A patch of leucine, methionine and phenylalanine, bordered by charged side chains and loop backbone, poses a mixed chemical problem: a binder has to cover greasy surface without stranding the polar groups beside it. Here the patch belongs to a PPPDE domain-containing protein from the beetle family Tenebrionidae, and the binder is a nanobody. All structures and binding effects are predictions rather than measurements, and they may be mistaken.

The target, possibly one domain of a larger protein: MCANSVEIYIYDLHQDSNCWCKDEFLQILTPDDDILHSSVVVHGSEYSYGEGGVEQHKPKLRPQYVTDLDFEEAVSRIKLVGETPLTKMEVELLVKKMKNDANWLACKFNPVEHNCHHFADFFVKLLCGKGTALPAEIYNFNRKLLECREWWICEFYQND

The starting nanobody: DVQLQESGGGSVQAGGSLTLSCTASGLFFWLPDMGWYRQAPGKERELIATITLFGSINYKDSVQGRFIITRDNTGDNTKSTVTLQMNRLKPEDTAVYYCNTEDIITGEQTWGQGTRVTVSS

Modelled complex:
Amino acid sequence: MCANSVEIYIYDLHQDSNCWCKDEFLQILTPDDDILHSSVVVHGSEYSYGEGGVEQHKPKLRPQYVTDLDFEEAVSRIKLVGETPLTKMEVELLVKKMKNDANWLACKFNPVEHNCHHFADFFVKLLCGKGTALPAEIYNFNRKLLECREWWICEFYQND
Amino acid sequence: DVQLQESGGGSVQAGGSLTLSCTASGLFFWLPDMGWYRQAPGKERELIATITLFGSINYKDSVQGRFIITRDNTGDNTKSTVTLQMNRLKPEDTAVYYCNTEDIITGEQTWGQGTRVTVSS
Repeated sequence: MCANSVEIYIYDLHQDSNCWCKDEFLQILTPDDDILHSSVVVHGSEYSYGEGGVEQHKPKLRPQYVTDLDFEEAVSRIKLVGETPLTKMEVELLVKKMKNDANWLACKFNPVEHNCHHFADFFVKLLCGKGTALPAEIYNFNRKLLECREWWICEFYQND
Repeated sequence: DVQLQESGGGSVQAGGSLTLSCTASGLFFWLPDMGWYRQAPGKERELIATITLFGSINYKDSVQGRFIITRDNTGDNTKSTVTLQMNRLKPEDTAVYYCNTEDIITGEQTWGQGTRVTVSS
């Protein structure tokens, strides 16, 4: 694994998941729907966007290293999306600035329009270049959220 | 080297609209913070609108609600374009308008050549 590699960690969320974003997505979707969370791993740190805004922590265990002795939640799948020319220090400086930017404050989180997947998309493009894309399943999930929200709006506002 | 190409200035009657455009090119990898300043004759250059790399927008109070800054970062990381839609223009908006970039890491700034805007009474 190269130090400059940028990876997407994808989590299949289910009823027992501890991810805060699950509850946000279930305001739009149902437990029968596939529910995803995503984060970005670069220079040995995992970055995500959720309840506390932009967050950094030690990367979760990769699936091939999970054993019965590991009780930490493991990522469901990992996709390499590119490499970054940025050093660890440069990435940490960018994240520090992003945490204080009004657009990425915790209060700006929106499960349909400004969620963890929108952060991951923005961040990989920042790290690897504008042509860098997330795995298609993530874009498909965000599209499903938008379509379901639009259905609710039409149904909700048709009372007159 | 960062280079700025500005366009869109000119003369308009009070109440009219103009759109300024600025394309930054020669960007290394970093997309800069970008903004618009203006300078009226005999006045100091003043910041009127900014948009950060991360999408945050700030306006000077005197243009809030009348001016709209937008940013297009499509394509590769070597170019970024901002536009300033100026509505309900007043004679006091008459100035030379300068596009500005600021490197988010180094703080280094680059300035456009200036675009003249004249608003007639």

Numbering runs sequentially along each chain, with no antibody scheme. Each round edits the reference, the best design so far, and is judged against it.

Round 1 puts phenylalanine in place of Leu31, leucine in place of Phe54 and glycine in place of Ser56, and is computed to be strongly unfavorable. In the nanobody's CDR2 loop, Phe54 rests against target Lys97, Met98, Asp101 and Phe122, while Ser56 hydrogen-bonds to target Asp101 and the backbone of Ala102 and Asn103. Leu31, in CDR1, only grazes target Lys130. The variant cannot be placed reliably, plausibly because it loses both a ring and a hydroxyl from CDR2.

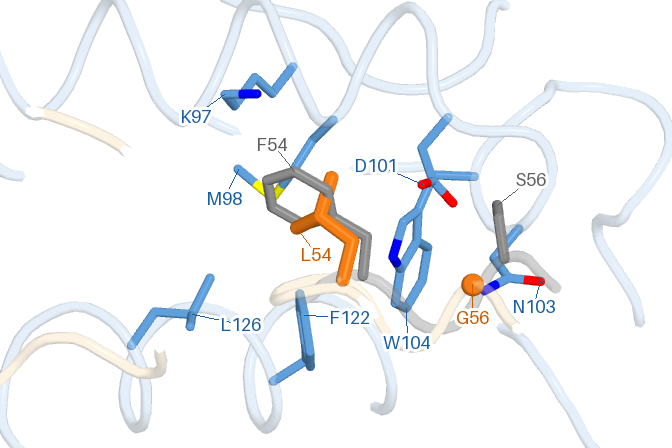
Leucine in place of Phe54 and glycine in place of Ser56 near target Met98, Asp101 and Phe122, with old side chains gray, new ones orange and target residues blue. Only one of the repeated predictions is pictured each time, with dashes for its possible hydrogen bonds; only those that persist from model to model count as bonds in the text.

Round 2 tries leucine in place of Phe29, histidine in place of Leu53 and proline in place of Ser56. The set is computed to be highly unfavorable. Phe29 of CDR1 covers target Pro85 and Leu127 through Gly129, and Leu53 meets target Leu126. Shrinking one, making the other polar and removing the serine's hydroxyl could each explain why no convincing complex emerges.

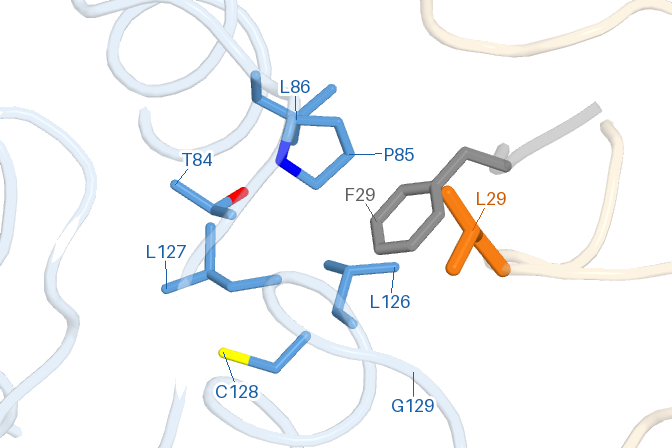
Leucine in place of Phe29, near target Pro85, Leu127 and Cys128.

With valine in place of Thr52, phenylalanine in place of Leu53 and tyrosine in place of Ser56, round 3 is computed to be very unfavorable. Thr52, like Ser56, hydrogen-bonds to target Asp101. Valine keeps threonine's shape but cannot make that bond, and two added rings may crowd CDR2. The binding geometry becomes uncertain.

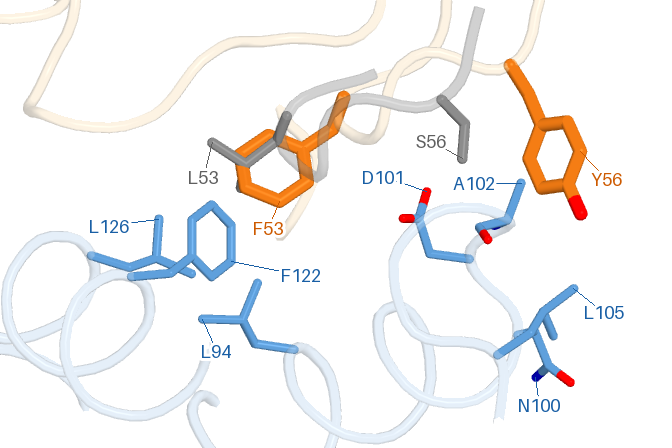
Tyrosine in place of Ser56 and phenylalanine in place of Leu53, near target Asp101 and Leu126.

Round 4 brings asparagine in place of Gly55 and leucine in place of Ile105. It is computed to be neutral, so the starting design stays. In CDR3, isoleucine touches target Leu93 and Leu94, whereas leucine touches Glu90 and Leu93, apparently an even trade. Binder position 55 loses only a faint contact with target Asn103.

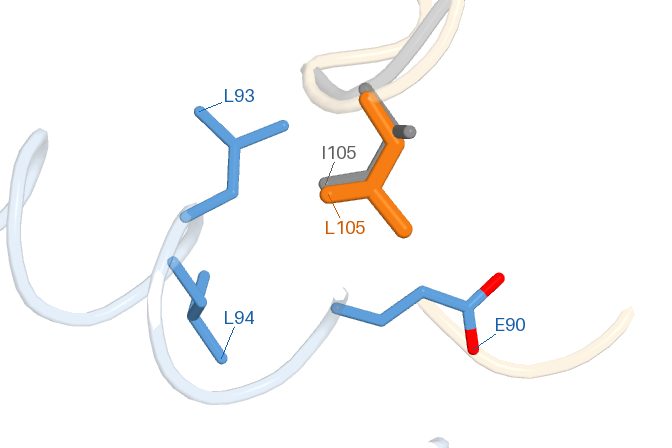
Leucine in place of Ile105, beside target Glu90, Leu93 and Leu94.

In round 5, lysine in place of Trp30, lysine in place of Phe54 and valine in place of Ser56 are computed to be strongly unfavorable. Trp30 lies on target Leu86 and Leu94, so both lysines bring charge where rings covered largely nonpolar surface. That mismatch, with the loss of the serine's hydroxyl, probably explains the lack of a dependable fit.

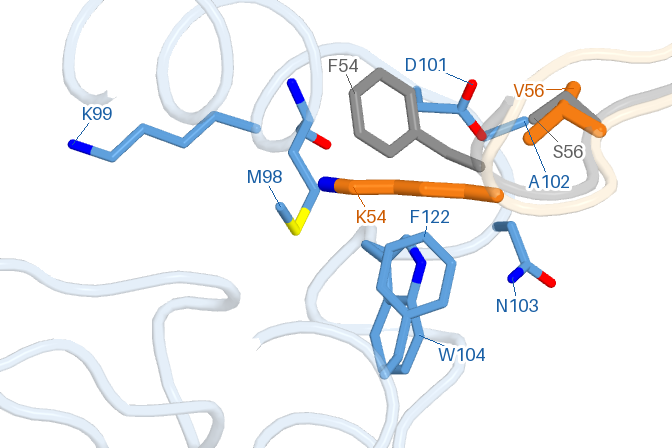
Lysine in place of Phe54 and valine in place of Ser56, laid onto the earlier pose near target Met98, Asp101 and Phe122.

Round 6 combines leucine in place of Phe29, isoleucine in place of Leu53 and tyrosine in place of Ser56, and is computed to be very unfavorable. The side chains that faced target Pro85 and Leu126 stay greasy this time, yet the model again finds no clear placement. Suspicion falls on the serine's lost bonds, although the Phe29 edit is also shared with round 2.

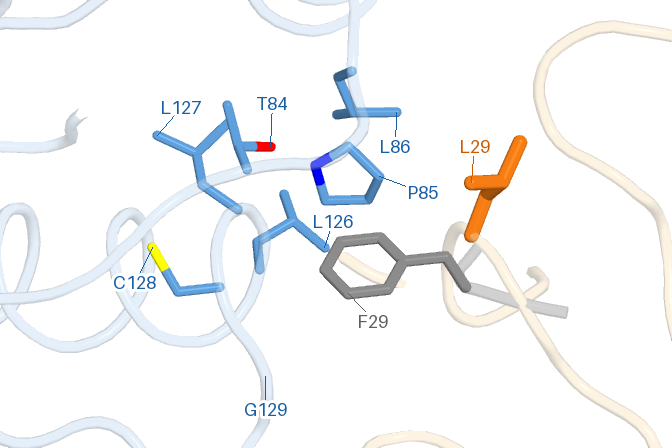
Leucine in place of Phe29, with target Pro85 and Leu126 through Gly129.

Round 7 has glutamine in place of Gly55, isoleucine in place of Ser56 and proline in place of Ile105. The result is computed to be highly unfavorable. Isoleucine offers target Asp101 no hydroxyl, and proline may distort CDR3 where it met target Leu93 and Leu94. No trustworthy structure is available to separate these effects.

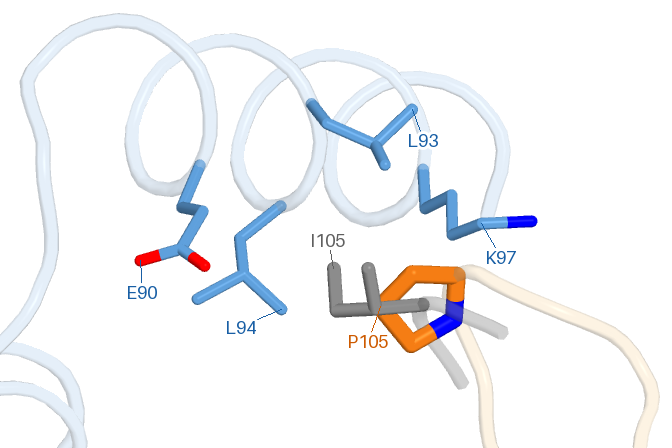
Proline in place of Ile105, laid onto the earlier pose by target Leu93 and Leu94.

Round 8 puts glutamine in place of Trp30, asparagine in place of Gly55 and leucine in place of Ile105. This is computed to be favorable, and all three edits enter the reference. Leu105 spans target Glu90, Leu93 and Leu94, Asn55 brushes target Asn103 and Phe122, and Gln30 gives up tryptophan's contacts with target Leu86 and Leu94. Only the glutamine distinguishes this design from round 4, so it makes the difference in this setting. Perhaps removing the bulky ring lets the other loops settle.

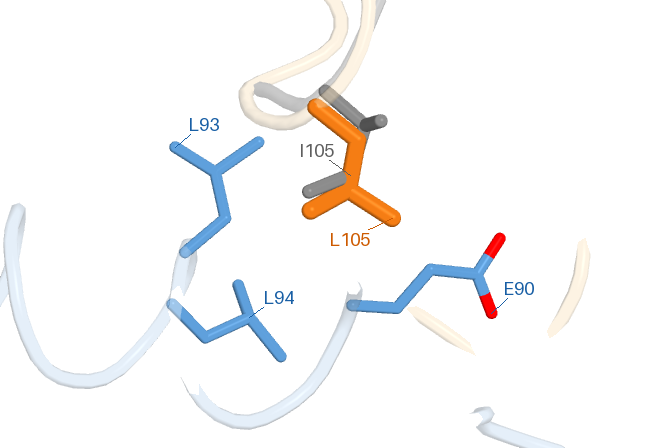
Leucine in place of Ile105, against target Glu90, Leu93 and Leu94.

Threonine in place of Phe29, glutamate in place of Leu31 and methionine in place of Leu53 make up round 9, which is computed to be unfavorable. Glu31 gains a salt bridge to target Lys130, and binder Gln30 bonds to that lysine's backbone. However, Thr29 abandons target Pro85, Leu127 and Cys128, and Met53 swaps target Leu126 for Leu94. Polar contacts compete with water and may not repay the lost packing.

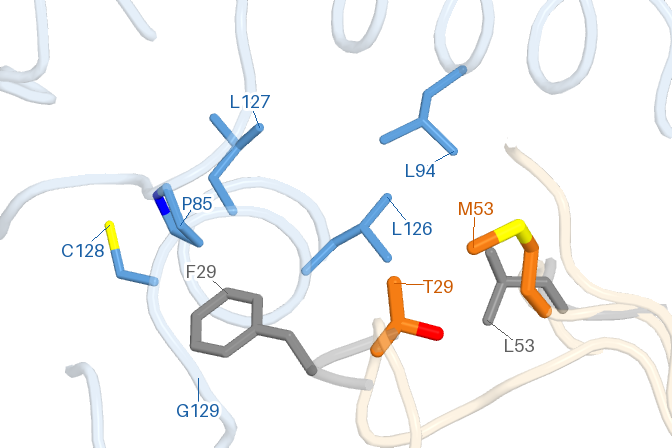
Threonine in place of Phe29 and methionine in place of Leu53, near target Pro85, Leu94 and Leu126.

Round 10 tests leucine in place of Gln30, aspartate in place of Phe54 and histidine in place of Leu105, and is computed to be strongly unfavorable. The reference's Phe54 nestles among target residues including Met98, Trp104, Phe122 and Leu126. Aspartate would put a negative charge there, close to target Asp101, while histidine makes the CDR3 contact more polar. The variant has no well-defined bound position.

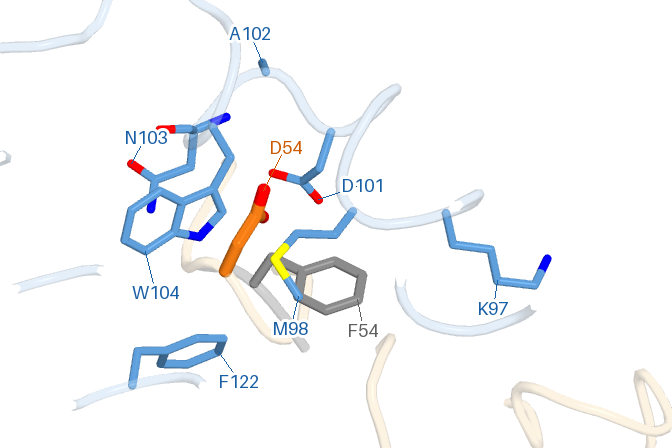
Aspartate in place of Phe54, laid onto the earlier pose near target Met98, Asp101 and Phe122.

In round 11, asparagine in place of Leu31, tryptophan in place of Phe54 and leucine in place of Ile104 are computed to be very unfavorable. The nanobody docks differently: Trp54 lands on target Pro85 and Leu126 through Gly129, and binder position 104 moves from target Lys97 to Leu126. Binder position 31 stays disengaged. The larger ring may simply not fit where phenylalanine sat.

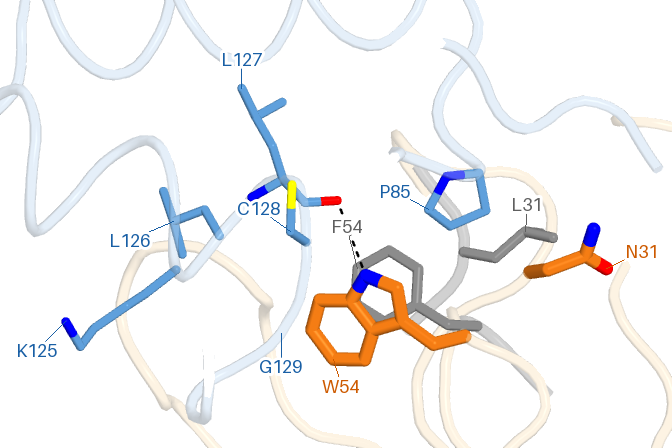
Tryptophan in place of Phe54 and asparagine in place of Leu31 near target Pro85 and Leu127, with the old binder laid onto the new pose.

Round 12 uses isoleucine in place of Thr52, aspartate in place of Asn55 and lysine in place of Ile104, a set computed to be highly unfavorable. It removes a hydrogen-bond partner of target Asp101, adds an acid to the loop facing it, and puts a positive charge where isoleucine touched target Lys97. Repulsion could be part of why no reliable complex is found.

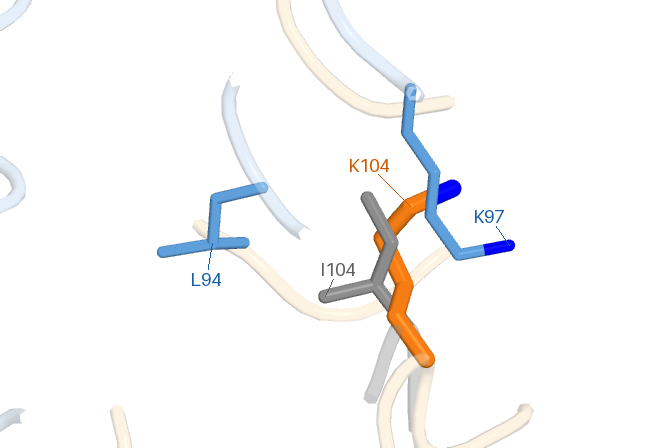
Lysine in place of Ile104, laid onto the earlier pose beside target Leu94 and Lys97.

With alanine in place of Leu53 and valine in place of Ile104, round 13 is computed to be favorable and becomes the reference. Ala53 lets go of target Leu126 and just skims Phe122, while Val104 keeps target Lys97 and adds Leu94. The backbone of binder Phe54 gains a hydrogen bond to target Trp104. Smaller side chains may allow closer seating, though neither edit is tested alone.

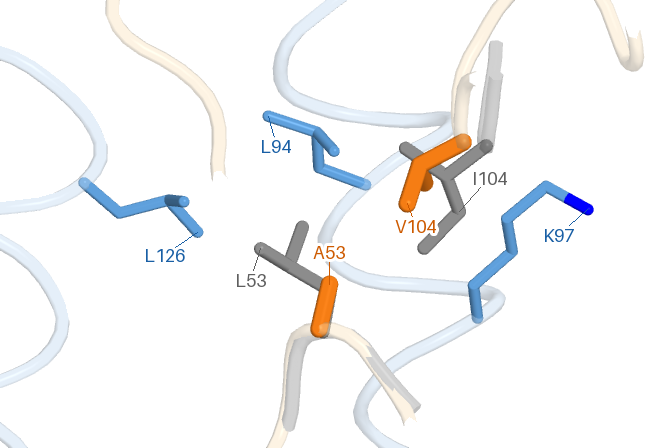
Valine in place of Ile104 and alanine in place of Leu53, near target Leu94, Lys97 and Leu126.

Round 14 introduces tyrosine in place of Phe29, methionine in place of Val104 and isoleucine in place of Leu105. Together they are computed to be unfavorable. Tyr29 keeps target Pro85 but loses Cys128 and Gly129, Met104 loses target Lys97, and Ile105 retains leucine's partners. Binder Phe54's new backbone bond also disappears, and a bond gained between Ser56 and target Asn103 seems not to compensate.

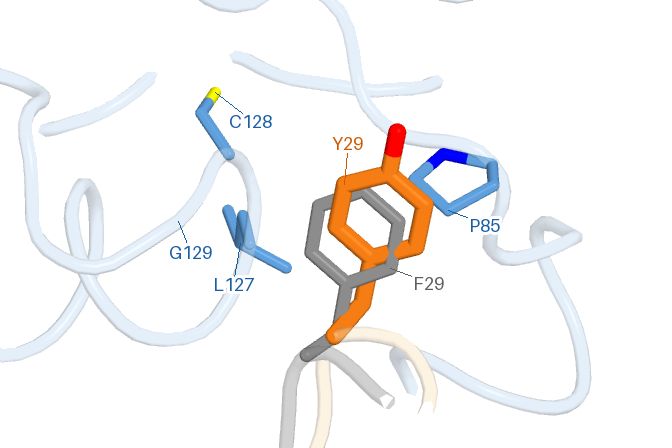
Tyrosine in place of Phe29, near target Pro85, Cys128 and Gly129.

Round 15, with glycine in place of Phe29 and glutamate in place of Gln109, is computed to be unfavorable. Position 109 in CDR3 has no lasting contact before or after. The likelier cost is the ring's lost hold on target Pro85, Cys128 and Gly129, with nothing evident replacing it.

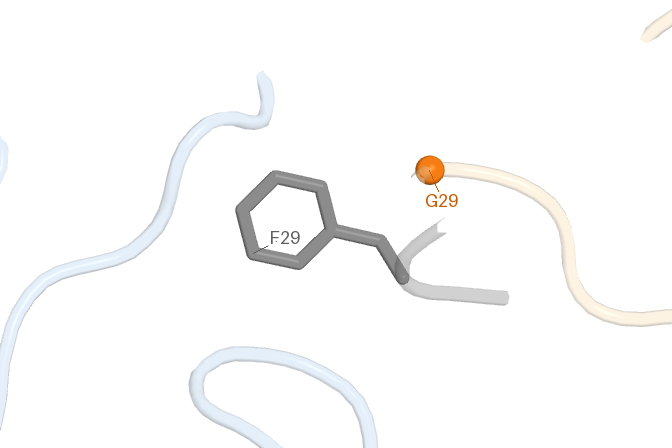
Glycine in place of Phe29, with the old binder laid onto the new pose and no target residue near enough to draw.

Round 16, with glycine in place of Phe29, asparagine in place of Pro32 and histidine in place of Asp103, is computed to be favorable, and all three edits are kept. Gly29 sheds the same contacts as before, and binder positions 32 and 103 have no stable contact in either form. Elsewhere, Ser56 gains bonds to the backbone of target Ala102 and Asn103, while Val104 leaves target Lys97.

Contacts at the edited positions do not explain the gain. One possibility is that removing proline lets CDR1 rearrange: in this design, binder Phe28 covers target Pro85 and Cys128, and binder Leu31 lies on target Leu86 and Leu94.

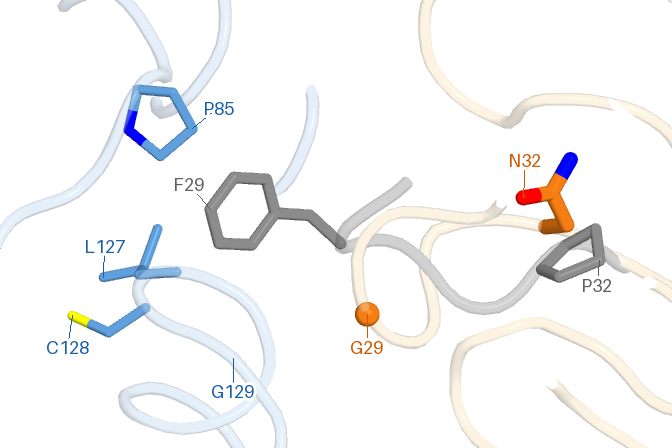
Glycine in place of Phe29 and asparagine in place of Pro32, near target Pro85 and Cys128.

Round 17 puts isoleucine in place of Leu31, serine in place of Thr52 and tyrosine in place of Ser56, and is computed to be strongly unfavorable. Both hydroxyl bonds to target Asp101 vanish. Tyr56 turns up at target Pro85, Ile31 leaves the target's leucines for Lys97, and the framework's Asn77 and Lys79 lose their bonds to target Lys130. Such widespread change suggests that the CDR2 hydroxyls help orient the whole nanobody.

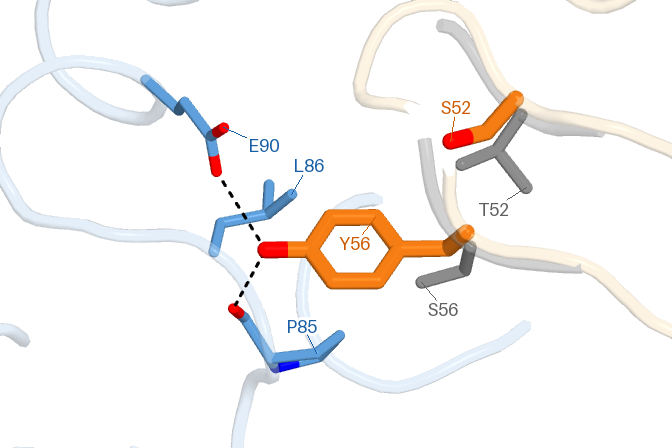
Tyrosine in place of Ser56 and serine in place of Thr52 near target Pro85, Leu86 and Glu90, with the old binder laid onto the new pose.

In round 18, arginine in place of Phe28 and isoleucine in place of Leu105 are computed to make little difference, and neither is kept. Arg28 releases target Pro85 and Cys128, and Ile105 retains only target Glu90. Binder Ser56 trades its bonds to target Ala102 and Asn103 for simple contact. Binder Gln30 now leans on target Lys130, but that does not clearly explain why the losses cost so little.

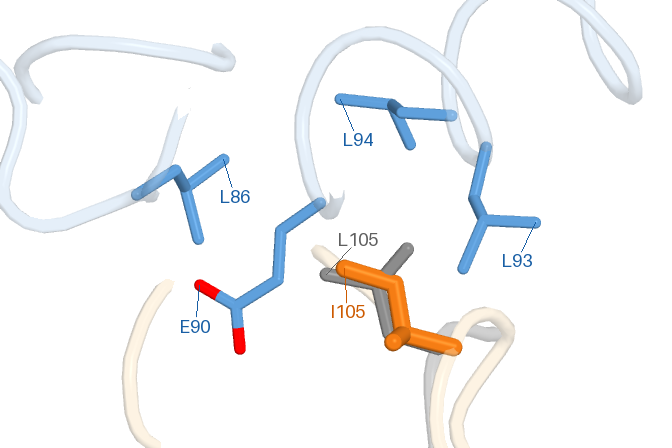
Isoleucine in place of Leu105, near target Glu90, Leu93 and Leu94.

The best design is that of round 16, computed to be far more favorable than the start. It carries Gly29, Gln30, Asn32, Ala53, Asn55, His103, Val104 and Leu105.

Its sequence: DVQLQESGGGSVQAGGSLTLSCTASGLFGQLNDMGWYRQAPGKERELIATITAFNSINYKDSVQGRFIITRDNTGDNTKSTVTLQMNRLKPEDTAVYYCNTEHVLTGEQTWGQGTRVTVSS

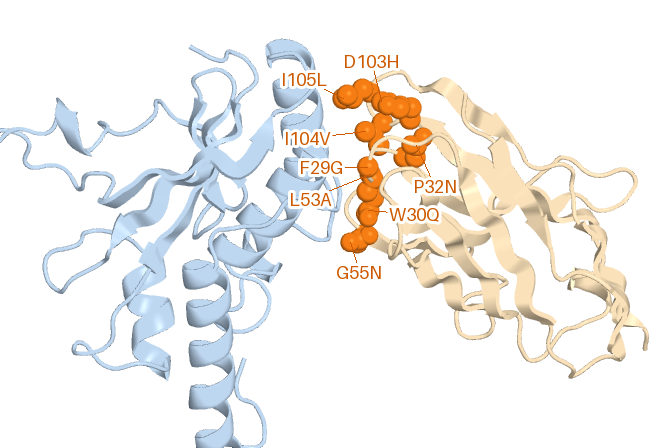
The whole final complex, with the target pale blue, the binder pale orange and side chains that differ from the start as orange spheres.

Against this target, the predictions favor a CDR2 that pairs a ring with two small hydroxyl side chains. Binder Phe54 sits among target Leu94, Met98, Phe122 and Leu126, while Thr52 and Ser56 hydrogen-bond to target Asp101. Every design that changes any of the three is computed to be strongly unfavorable, although other edits always come along. Charged, smaller or larger replacements for that phenylalanine are best avoided, as is disturbing either hydroxyl.

Around this core, the predictions favor moderate aliphatic side chains: Leu105 along target Glu90, Leu93 and Leu94, Leu31 on target Leu86 and Leu94, and the compact pairing of Ala53 and Val104. Framework Asn77 and Lys79 add backbone-mediated bonds with target Lys130. Aromatic cover from CDR1 is more negotiable and seems to depend on the rest of the loop, but a design that trades packing for a salt bridge at the rim is predicted to bind less well.